# Designing a minibinder for RNA polymerase sigma-70 factor from Flavobacteriaceae

Target sequence: MYKGKQHPRSLEGFKSLFDTLYPPLCLFANKYLNDMDTAEDIVQEVFIKVWEQDIQYINFYAAKSFFYKSVRNRCLDYLKSKYHRSVIQSPDIDFEKIVTEEFFLTQLTIIDTYSQLETAIKQLPTKCERIIRLSLNEYTIKEIADELAISKNTVKSQKRIAYEKLRHSLGSLLNIF

Starting binder: MERTYMVIIIIVLRKSGEIEPEDAEELEKYLEKAQKFFDDDSDDYEELRRIMRKLEELFERVMSKVYRRRSQ

Co-folded model of the target and the binder:
């Protein structure tokens, strides 16, 4: 009966979507483009469109699905336009592969697994987390030891502990059993 | 940062016992090649690029199997 009373768009709700989805969407777009600046531009355009058109979603999964499909479609359109009108041959882009649903869902699974890894890292004991974060920023064991003022042996042992905890967390989250 | 997340996930999953044994074996092989590259302080960056590309291919194969398992 009454479908006309929709709430005005919520800045708080939009910001929550942006904070949650923008980083993984940029990584996802980069899987297509291998150009993070263009990936960021495309993802921003999708968020601007959603805001301007006051698009509403039944739940978070519907929003997530819409954003990923929209970003994929814009990435593919960008690539087709770039190489259709250019004398420069496309690089090693396998268009037959990247247009498939299988490629899309595989990349989505990878990006979801990266998000699950980030959650697992946040749940590590503080010392383990600091060591993993420095490793993610490409610090060597010596550099980590120097930064944290601990021995190399302590870095190695804490890193082993961290990987063991991550393996347990990811095994459960990936639902491999 | 994506490449480093991938490497951590590979390090974790290859010994989980939860992926196919042949996939785990291939992942272990190429992780050892990458480790040897760094242990030897090699400057053959074309070889490293080839090793990393192979790791990416193997990783995507493993993750496509994860996706298919979840969708069944």
């Amino acid at each position: 009966m009454y479908k006309g009373k929709q709430h005005p768009r919520s800045l708080e709700g939009f910001k929550s979507l942006f904070d949650t989805l923008y980083p993984p969407l940029c990584l996802f777009a980069n899987k297509y483009l291998n150009d993070m600046d263009t990936a960021e531009d495309i993802v921003q355009e999708v968020f601007i469109k959603v805001w301007e058109q006051d698009i509403q979603y039944i739940n978070f999964y519907a929003a997530k699905s819409f954003f990923y499909k929209s970003v994929r479609n814009r990435c593919l359109d960008y690539l087709k336009s770039k190489y259709h009108r250019s004398v420069i041959q496309s690089p090693d882009i396998d268009f037959e592969k990247i247009v498939t649903e299988e490629f899309f869902l595989t990349q989505l699974t990878i990006i979801d697994t990266y998000s699950q890894l980030e959650t697992a890292i946040k749940q590590l004991p503080t010392k383990c987390e600091r060591i993993i974060r420095l490793s993610l920023n490409e610090y060597t064991i010596k550099e980590i030891a120097d930064e944290l003022a601990i021995s190399k042996n302590t870095v190695k042992s804490q890193k082993r502990i961290a990987y063991e905890k991550l393996r347990h967390s990811l095994g459960s989250l990936l639902n491999i059993f | 940062m994506e490449r480093t997340y991938m490497v951590i996930i590979i390090i974790v999953l290859r010994k989980s016992g939860e992926i196919e044994p042949e996939d785990a074996e291939e992942l272990e092989k190429y992780l050892e090649k990458a480790q040897k590259f760094f242990d030897d302080d090699s400057d053959d960056y074309e070889e490293l690029r080839r090793i990393m590309r192979k790791l990416e291919e193997l990783f995507e194969r493993v993750m496509s199997k994860v996706y298919r398992r979840r969708s069944q």

All structures here are predictions, and the outcomes are scored from their interfaces rather than measured.

## The binder's loop and the end of helix 3

Step 1 makes the binder swaps Ser16Arg + Glu18Asp + Arg70Pro. Ser16 rests on target Arg167, Glu18 lies against target Ile176 and Phe177, and Arg70 hydrogen-bonds to the backbone of target Leu174. The result is a large predicted loss, so the start remains the working design. The variant cannot be placed reliably. Proline may disrupt helix 3, but the three effects cannot be separated.

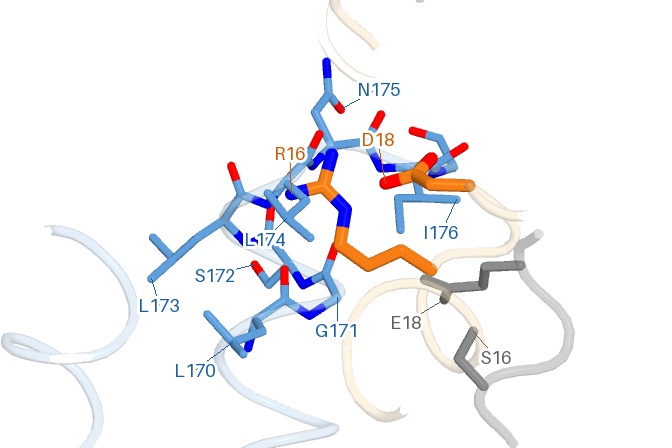
Ser16Arg + Glu18Asp laid onto the earlier pose, with old side chains gray, new ones orange and target Leu170 through Phe177 blue. Throughout, dashed lines are the polar contacts of just the one model drawn; the text goes by what most predictions agree on, which may be fewer bonds.

## Helices 1 and 2 around target Leu136 and Glu138

Step 2, Thr4Gly, removes a helix 1 side chain that leans on target Leu136. This is expected to help, and it enters the working design. Gly4 only grazes Leu136, while binder Arg3 gains a salt bridge to target Glu138. Less bulk may let the helix settle where those charges can pair.

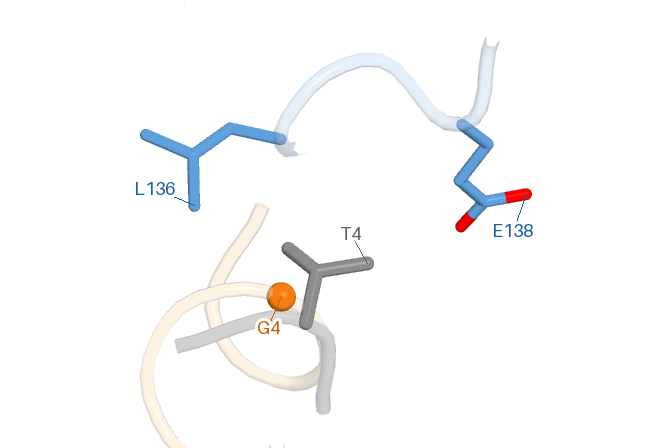
Thr4Gly beside target Leu136 and Glu138.

Step 3 is Tyr5Phe. The tyrosine contacts target Tyr114, Leu117 and Leu136 and hydrogen-bonds to Glu118. The variant is far inferior by the score, and Tyr5 stays. Phenylalanine keeps the packing and adds target Ile121, and binder Ser64 gains a hydrogen bond to target Glu102. The likely cost is the missing hydroxyl, which deprives Glu118 of a polar partner.

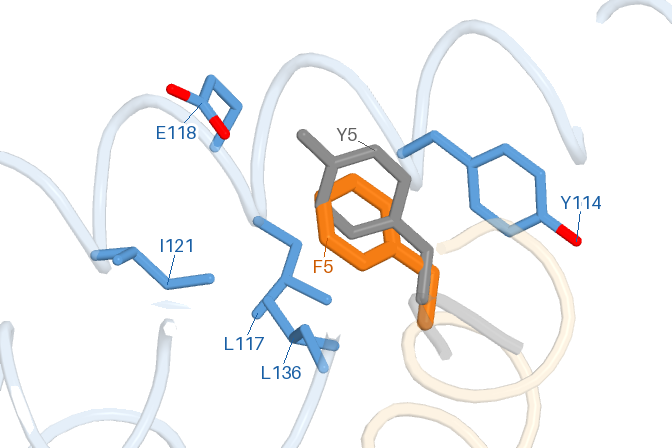
Tyr5Phe among target Tyr114, Leu117, Glu118, Ile121 and Leu136.

Step 4, Phe38Tyr, alters a helix 2 residue with no lasting target contact. A predicted gain follows, and the swap is kept. Tyr38 brushes target Glu138 and Thr140. Its hydroxyl may suit that polar loop, though such faint contacts explain little.

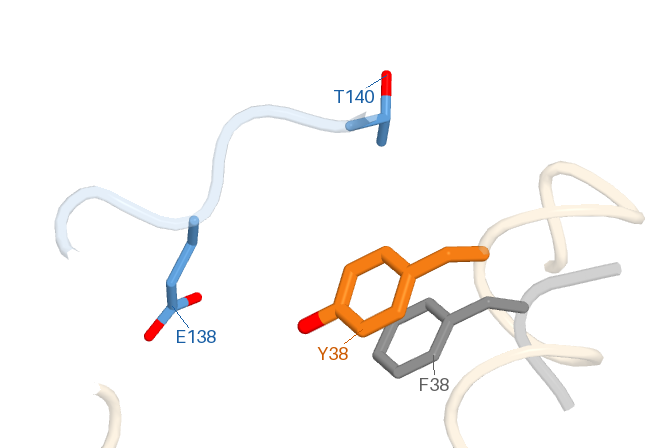
Phe38Tyr near target Glu138 and Thr140.

## The body of helix 1 and the loop beyond it

Step 5 tries Glu18Leu in the loop, where the glutamate now touches target Ile176. The prediction is essentially unchanged, and Glu18 stays. Leucine lies against target Gly171 instead, apparently trading one peripheral contact for another.

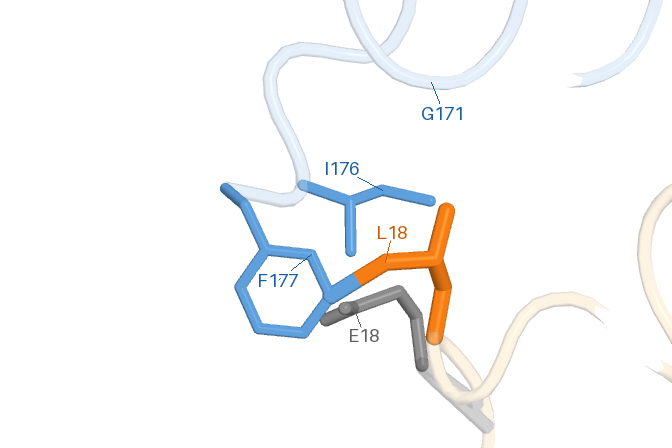
Glu18Leu with target Gly171, Ile176 and Phe177.

In step 6, Met6Trp enlarges a residue that just reaches target Tyr114. It is expected to hurt badly and is dropped. Trp6 packs against Tyr114 and hydrogen-bonds to it, and other contacts appear, but binder Val12, Met63 and Tyr67 lose target Leu166, Thr113 and Thr109, respectively. The bulky ring probably shifts how both helices sit.

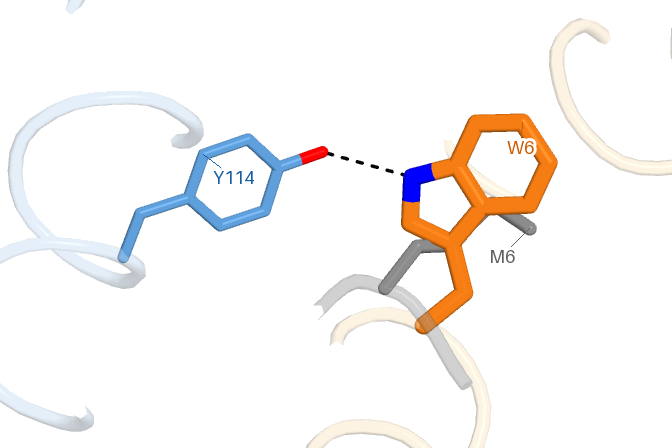
Met6Trp next to target Tyr114.

Step 7 combines Ile8Val + Ile9Lys + Glu60Gly. Ile8 meets target Leu117, Leu136 and Tyr163; Ile9 meets target Thr113, Tyr114 and Leu117; and Glu60, in helix 3, pairs with target Lys97. The predicted loss is large, and none is kept. No dependable binding arrangement emerges. Burying a lysine in a hydrophobic patch is a plausible cause, though the shorter valine and the removed salt bridge may contribute.

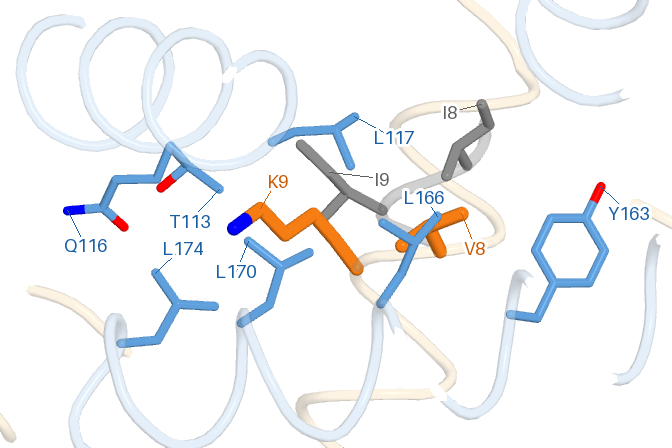
Ile8Val + Ile9Lys laid onto the earlier pose, near target Thr113, Leu117, Tyr163 and Leu166.

Step 8 brings Val12Leu + Phe37Tyr + Tyr67Ala. Val12 sits against target Leu166, Arg167 and Leu170, Phe37 has no consistent partner on the target, and Tyr67 covers target Leu105 and Thr109. The combination is superior by the score and becomes the working design. Leu12 also reaches target Tyr163, Tyr37 stays off the interface, and Ala67 retains Leu105. Binder Ser64 exchanges packing on target Thr106 for a hydrogen bond to Glu102. Fuller packing at position 12 or less bulk at 67 could be responsible, but neither is isolated.

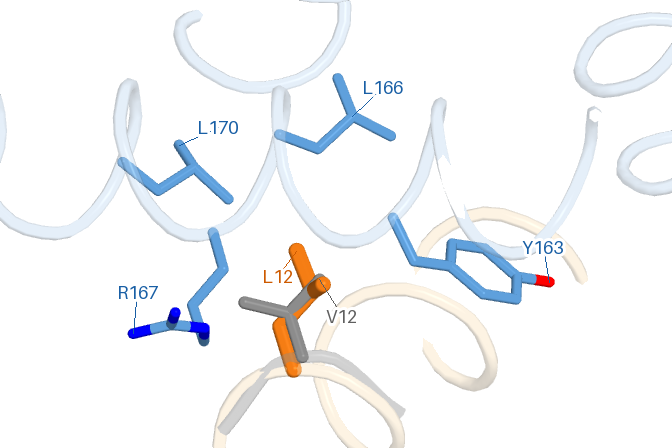
Val12Leu among target Tyr163, Leu166, Arg167 and Leu170.

## Helix 3 along target Glu102 to Thr113

Step 9 is Leu27Ile + Ser64Ala + Ala67Leu. Leu27, in helix 2, is off the interface, Ser64 bonds to target Glu102, and Ala67 touches target Leu105. Together the swaps are expected to hurt, and they are discarded. Ile27 finds no partner, Ala64 cannot make the hydrogen bond, and Leu67 still meets Leu105. Binder Tyr38 and Arg70 gain hydrogen bonds, but Leu12 loses target Leu170 and Met63 loses target Thr109, which may matter more.

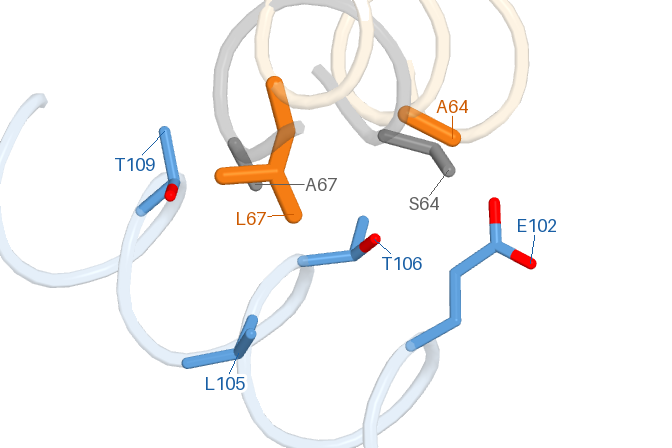
Ser64Ala + Ala67Leu facing target Glu102, Leu105, Thr106 and Thr109.

Step 10 makes Ala67Leu alone, again opposite target Leu105. It is inferior to the working design by the score, so Ala67 remains. Leucine keeps that contact and binder Tyr38 bonds to target Glu138, but the same Leu12 and Met63 contacts disappear. Leucine here seems enough to nudge the binder out of its better packing.

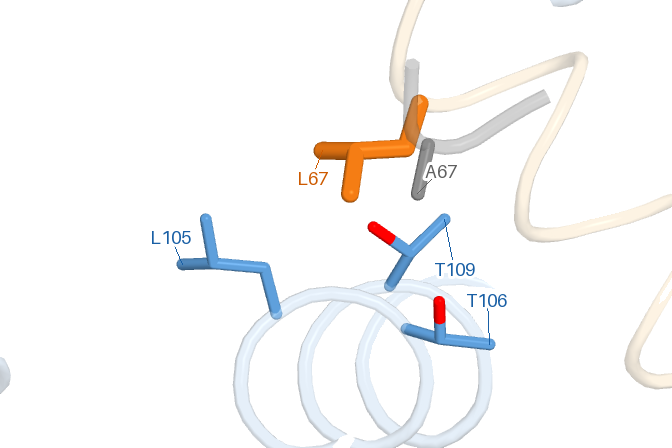
Ala67Leu with target Leu105, Thr106 and Thr109.

Step 11 joins Tyr5Lys + Ile19Val + Ala67Leu. Tyr5 bonds to target Glu118 amid hydrophobic packing, Ile19 is a loop residue without steady target contact, and Ala67 meets target Leu105. A predicted loss leaves the working design as it is. Lys5 gives up target Leu136 but keeps Tyr114 and Leu117 and forms a salt bridge with Glu118. Despite new contacts elsewhere, binder Leu12 again loses target Leu170. Ala67Leu could account for the decline, which is milder than that of Tyr5Phe, suggesting that a partner for Glu118 matters.

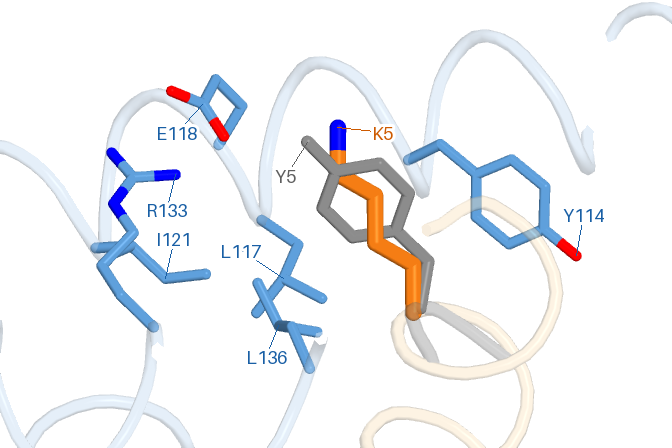
Tyr5Lys among target Tyr114, Leu117, Glu118 and Leu136.

Step 12, Met63Ser, shortens a side chain spanning target Thr109, Ile110 and Thr113. By the score it is far inferior, and Met63 is retained. Serine reaches only Ile110, and binder Leu12 loses target Tyr163 and Leu170. The long nonpolar methionine probably helps seat the whole binder.

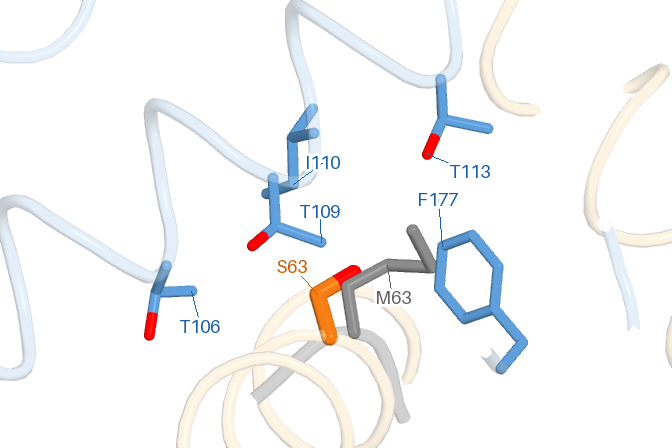
Met63Ser opposite target Thr109, Ile110 and Thr113.

## The rim and the hydrophobic centre

Step 13 applies Glu18Leu to the current working design, where Glu18 lies on target Phe177. The score holds about level, and the swap is not adopted. Leu18 moves to target Leu170, and binder Leu13, Ala67 and Arg70 add contacts, which apparently contribute little overall.

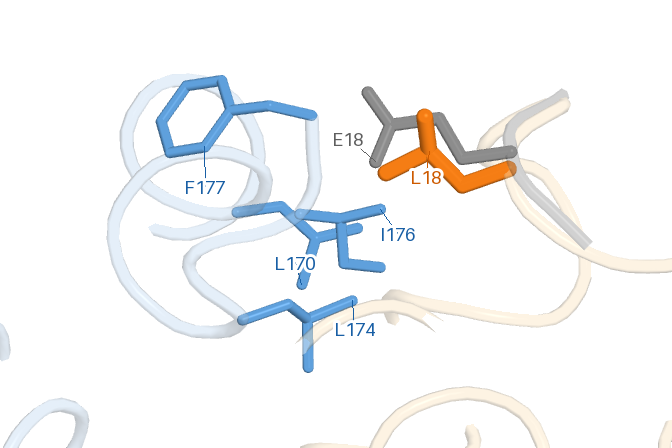
Glu18Leu with target Leu170, Leu174, Ile176 and Phe177.

Step 14 is Met1Ser, at the binder's N terminus, where methionine rests on target Leu136. The predicted effect is neutral, and Met1 stays. Serine hydrogen-bonds to the Leu136 backbone, perhaps offsetting the lost packing, while some contacts shift elsewhere.

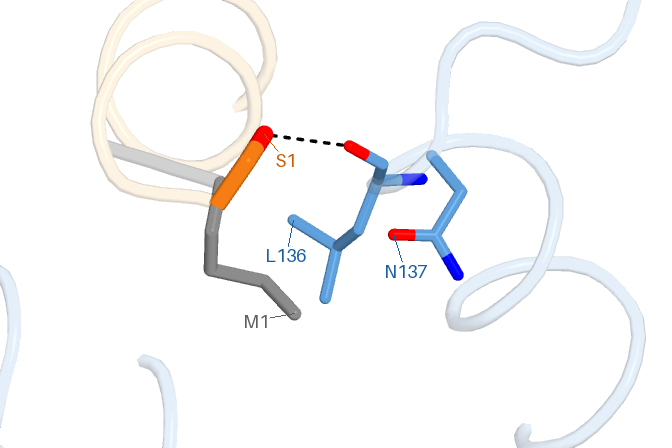
Met1Ser beside target Leu136 and Asn137.

In step 15, Ile9Asn replaces the helix 1 residue lying against target Thr113, Tyr114 and Leu117. It brings a large predicted loss and is set aside. Asparagine only skims those residues, and binder Leu12 loses target Tyr163. An amide likely suits this largely nonpolar surface poorly, consistent with the lysine variant of step 7.

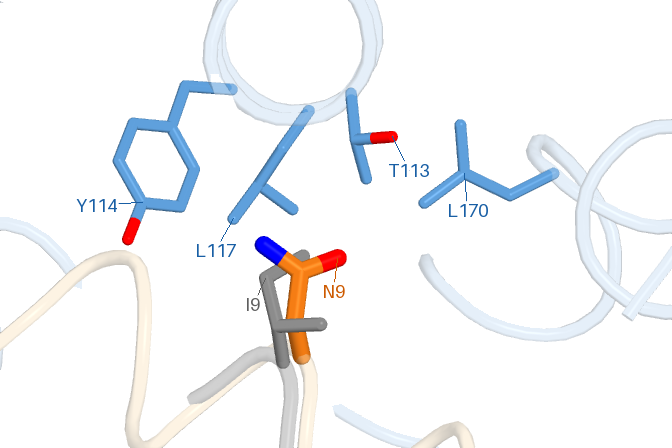
Ile9Asn among target Thr113, Tyr114, Leu117 and Leu170.

Step 16, Glu18Phe, puts a ring where glutamate touches target Phe177. It is expected neither to help nor to hurt, and is not carried forward. Phe18 contacts target Leu174 as well as Phe177. As with leucine, extra hydrophobic surface seems to earn little in this loop.

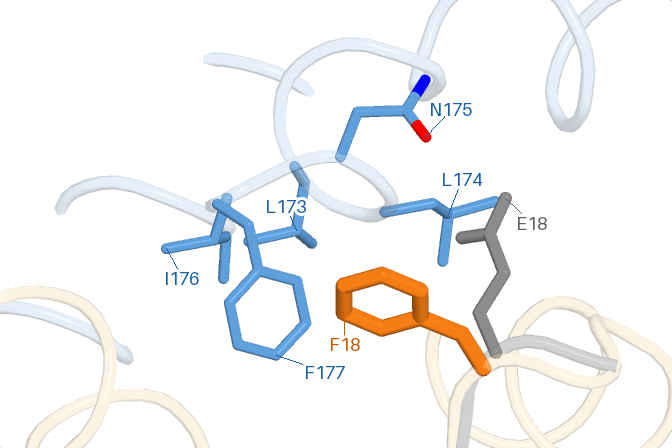
Glu18Phe alongside target Leu173 through Phe177.

Step 17 makes Tyr38His + Met63Asn + Val66Ser. Tyr38 lightly touches target Glu138 and Thr140, Met63 spans target Thr109, Ile110 and Thr113, and Val66 shares Thr109. The set is expected to hurt severely and is dropped. The model finds no reliable placement. Stripping nonpolar side chains from helix 3 is a likely cause, given Met63Ser, although His38 may play a part.

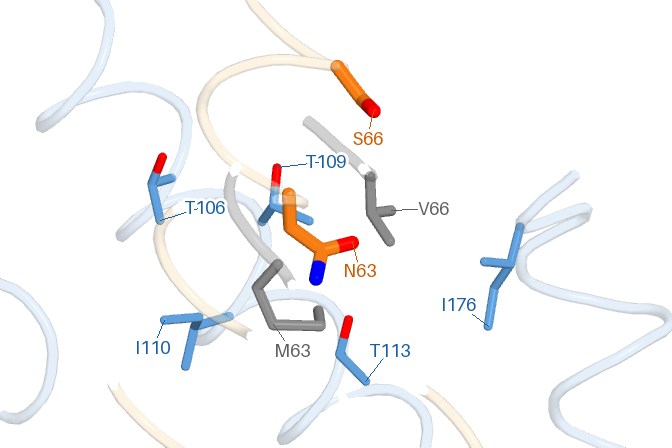
Met63Asn + Val66Ser laid onto the earlier pose, near target Thr109, Ile110 and Thr113.

## The whole interface

The best design is that of step 8, carrying Thr4Gly + Val12Leu + Phe37Tyr + Phe38Tyr + Tyr67Ala. It is far superior to the start by the score, and its interface is confidently predicted.

Final binder: MERGYMVIIIILLRKSGEIEPEDAEELEKYLEKAQKYYDDDSDDYEELRRIMRKLEELFERVMSKVARRRSQ

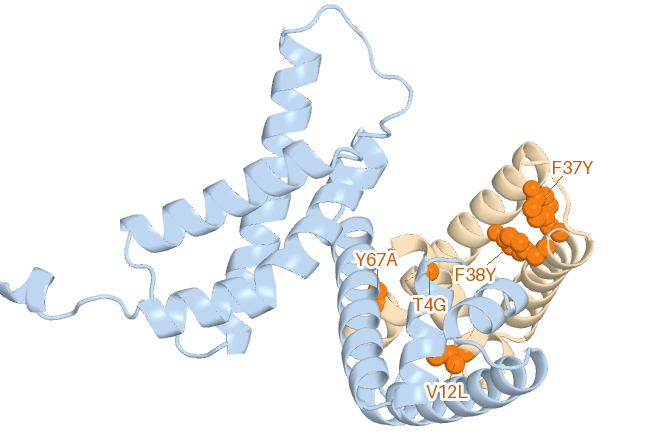
The final complex, with the target pale blue, the binder pale orange and side chains that differ from the start as orange spheres.

The predictions favor a hydrophobic face shared by binder helices 1 and 3. Ile9 and Met63 have the clearest support, covering the target helix from Thr109 to Leu117. Binder Ile8, Ile11 and Leu12 extend that face to target Tyr163, and Phe59 adds packing on target Ile110 and Tyr114. Position 5 appears to need both packing and a polar group for target Glu118, and tyrosine supplies both.

Around the binder's edges, the models favor glycine at 4, tyrosine at 38 and alanine over leucine at 67, while positions 1 and 18 accept the single swaps tried without benefit. They disfavor polar side chains at 9 and 63, phenylalanine at 5 and tryptophan at 6. A new hydrogen bond at the edge is not expected to repay disturbed packing at the centre.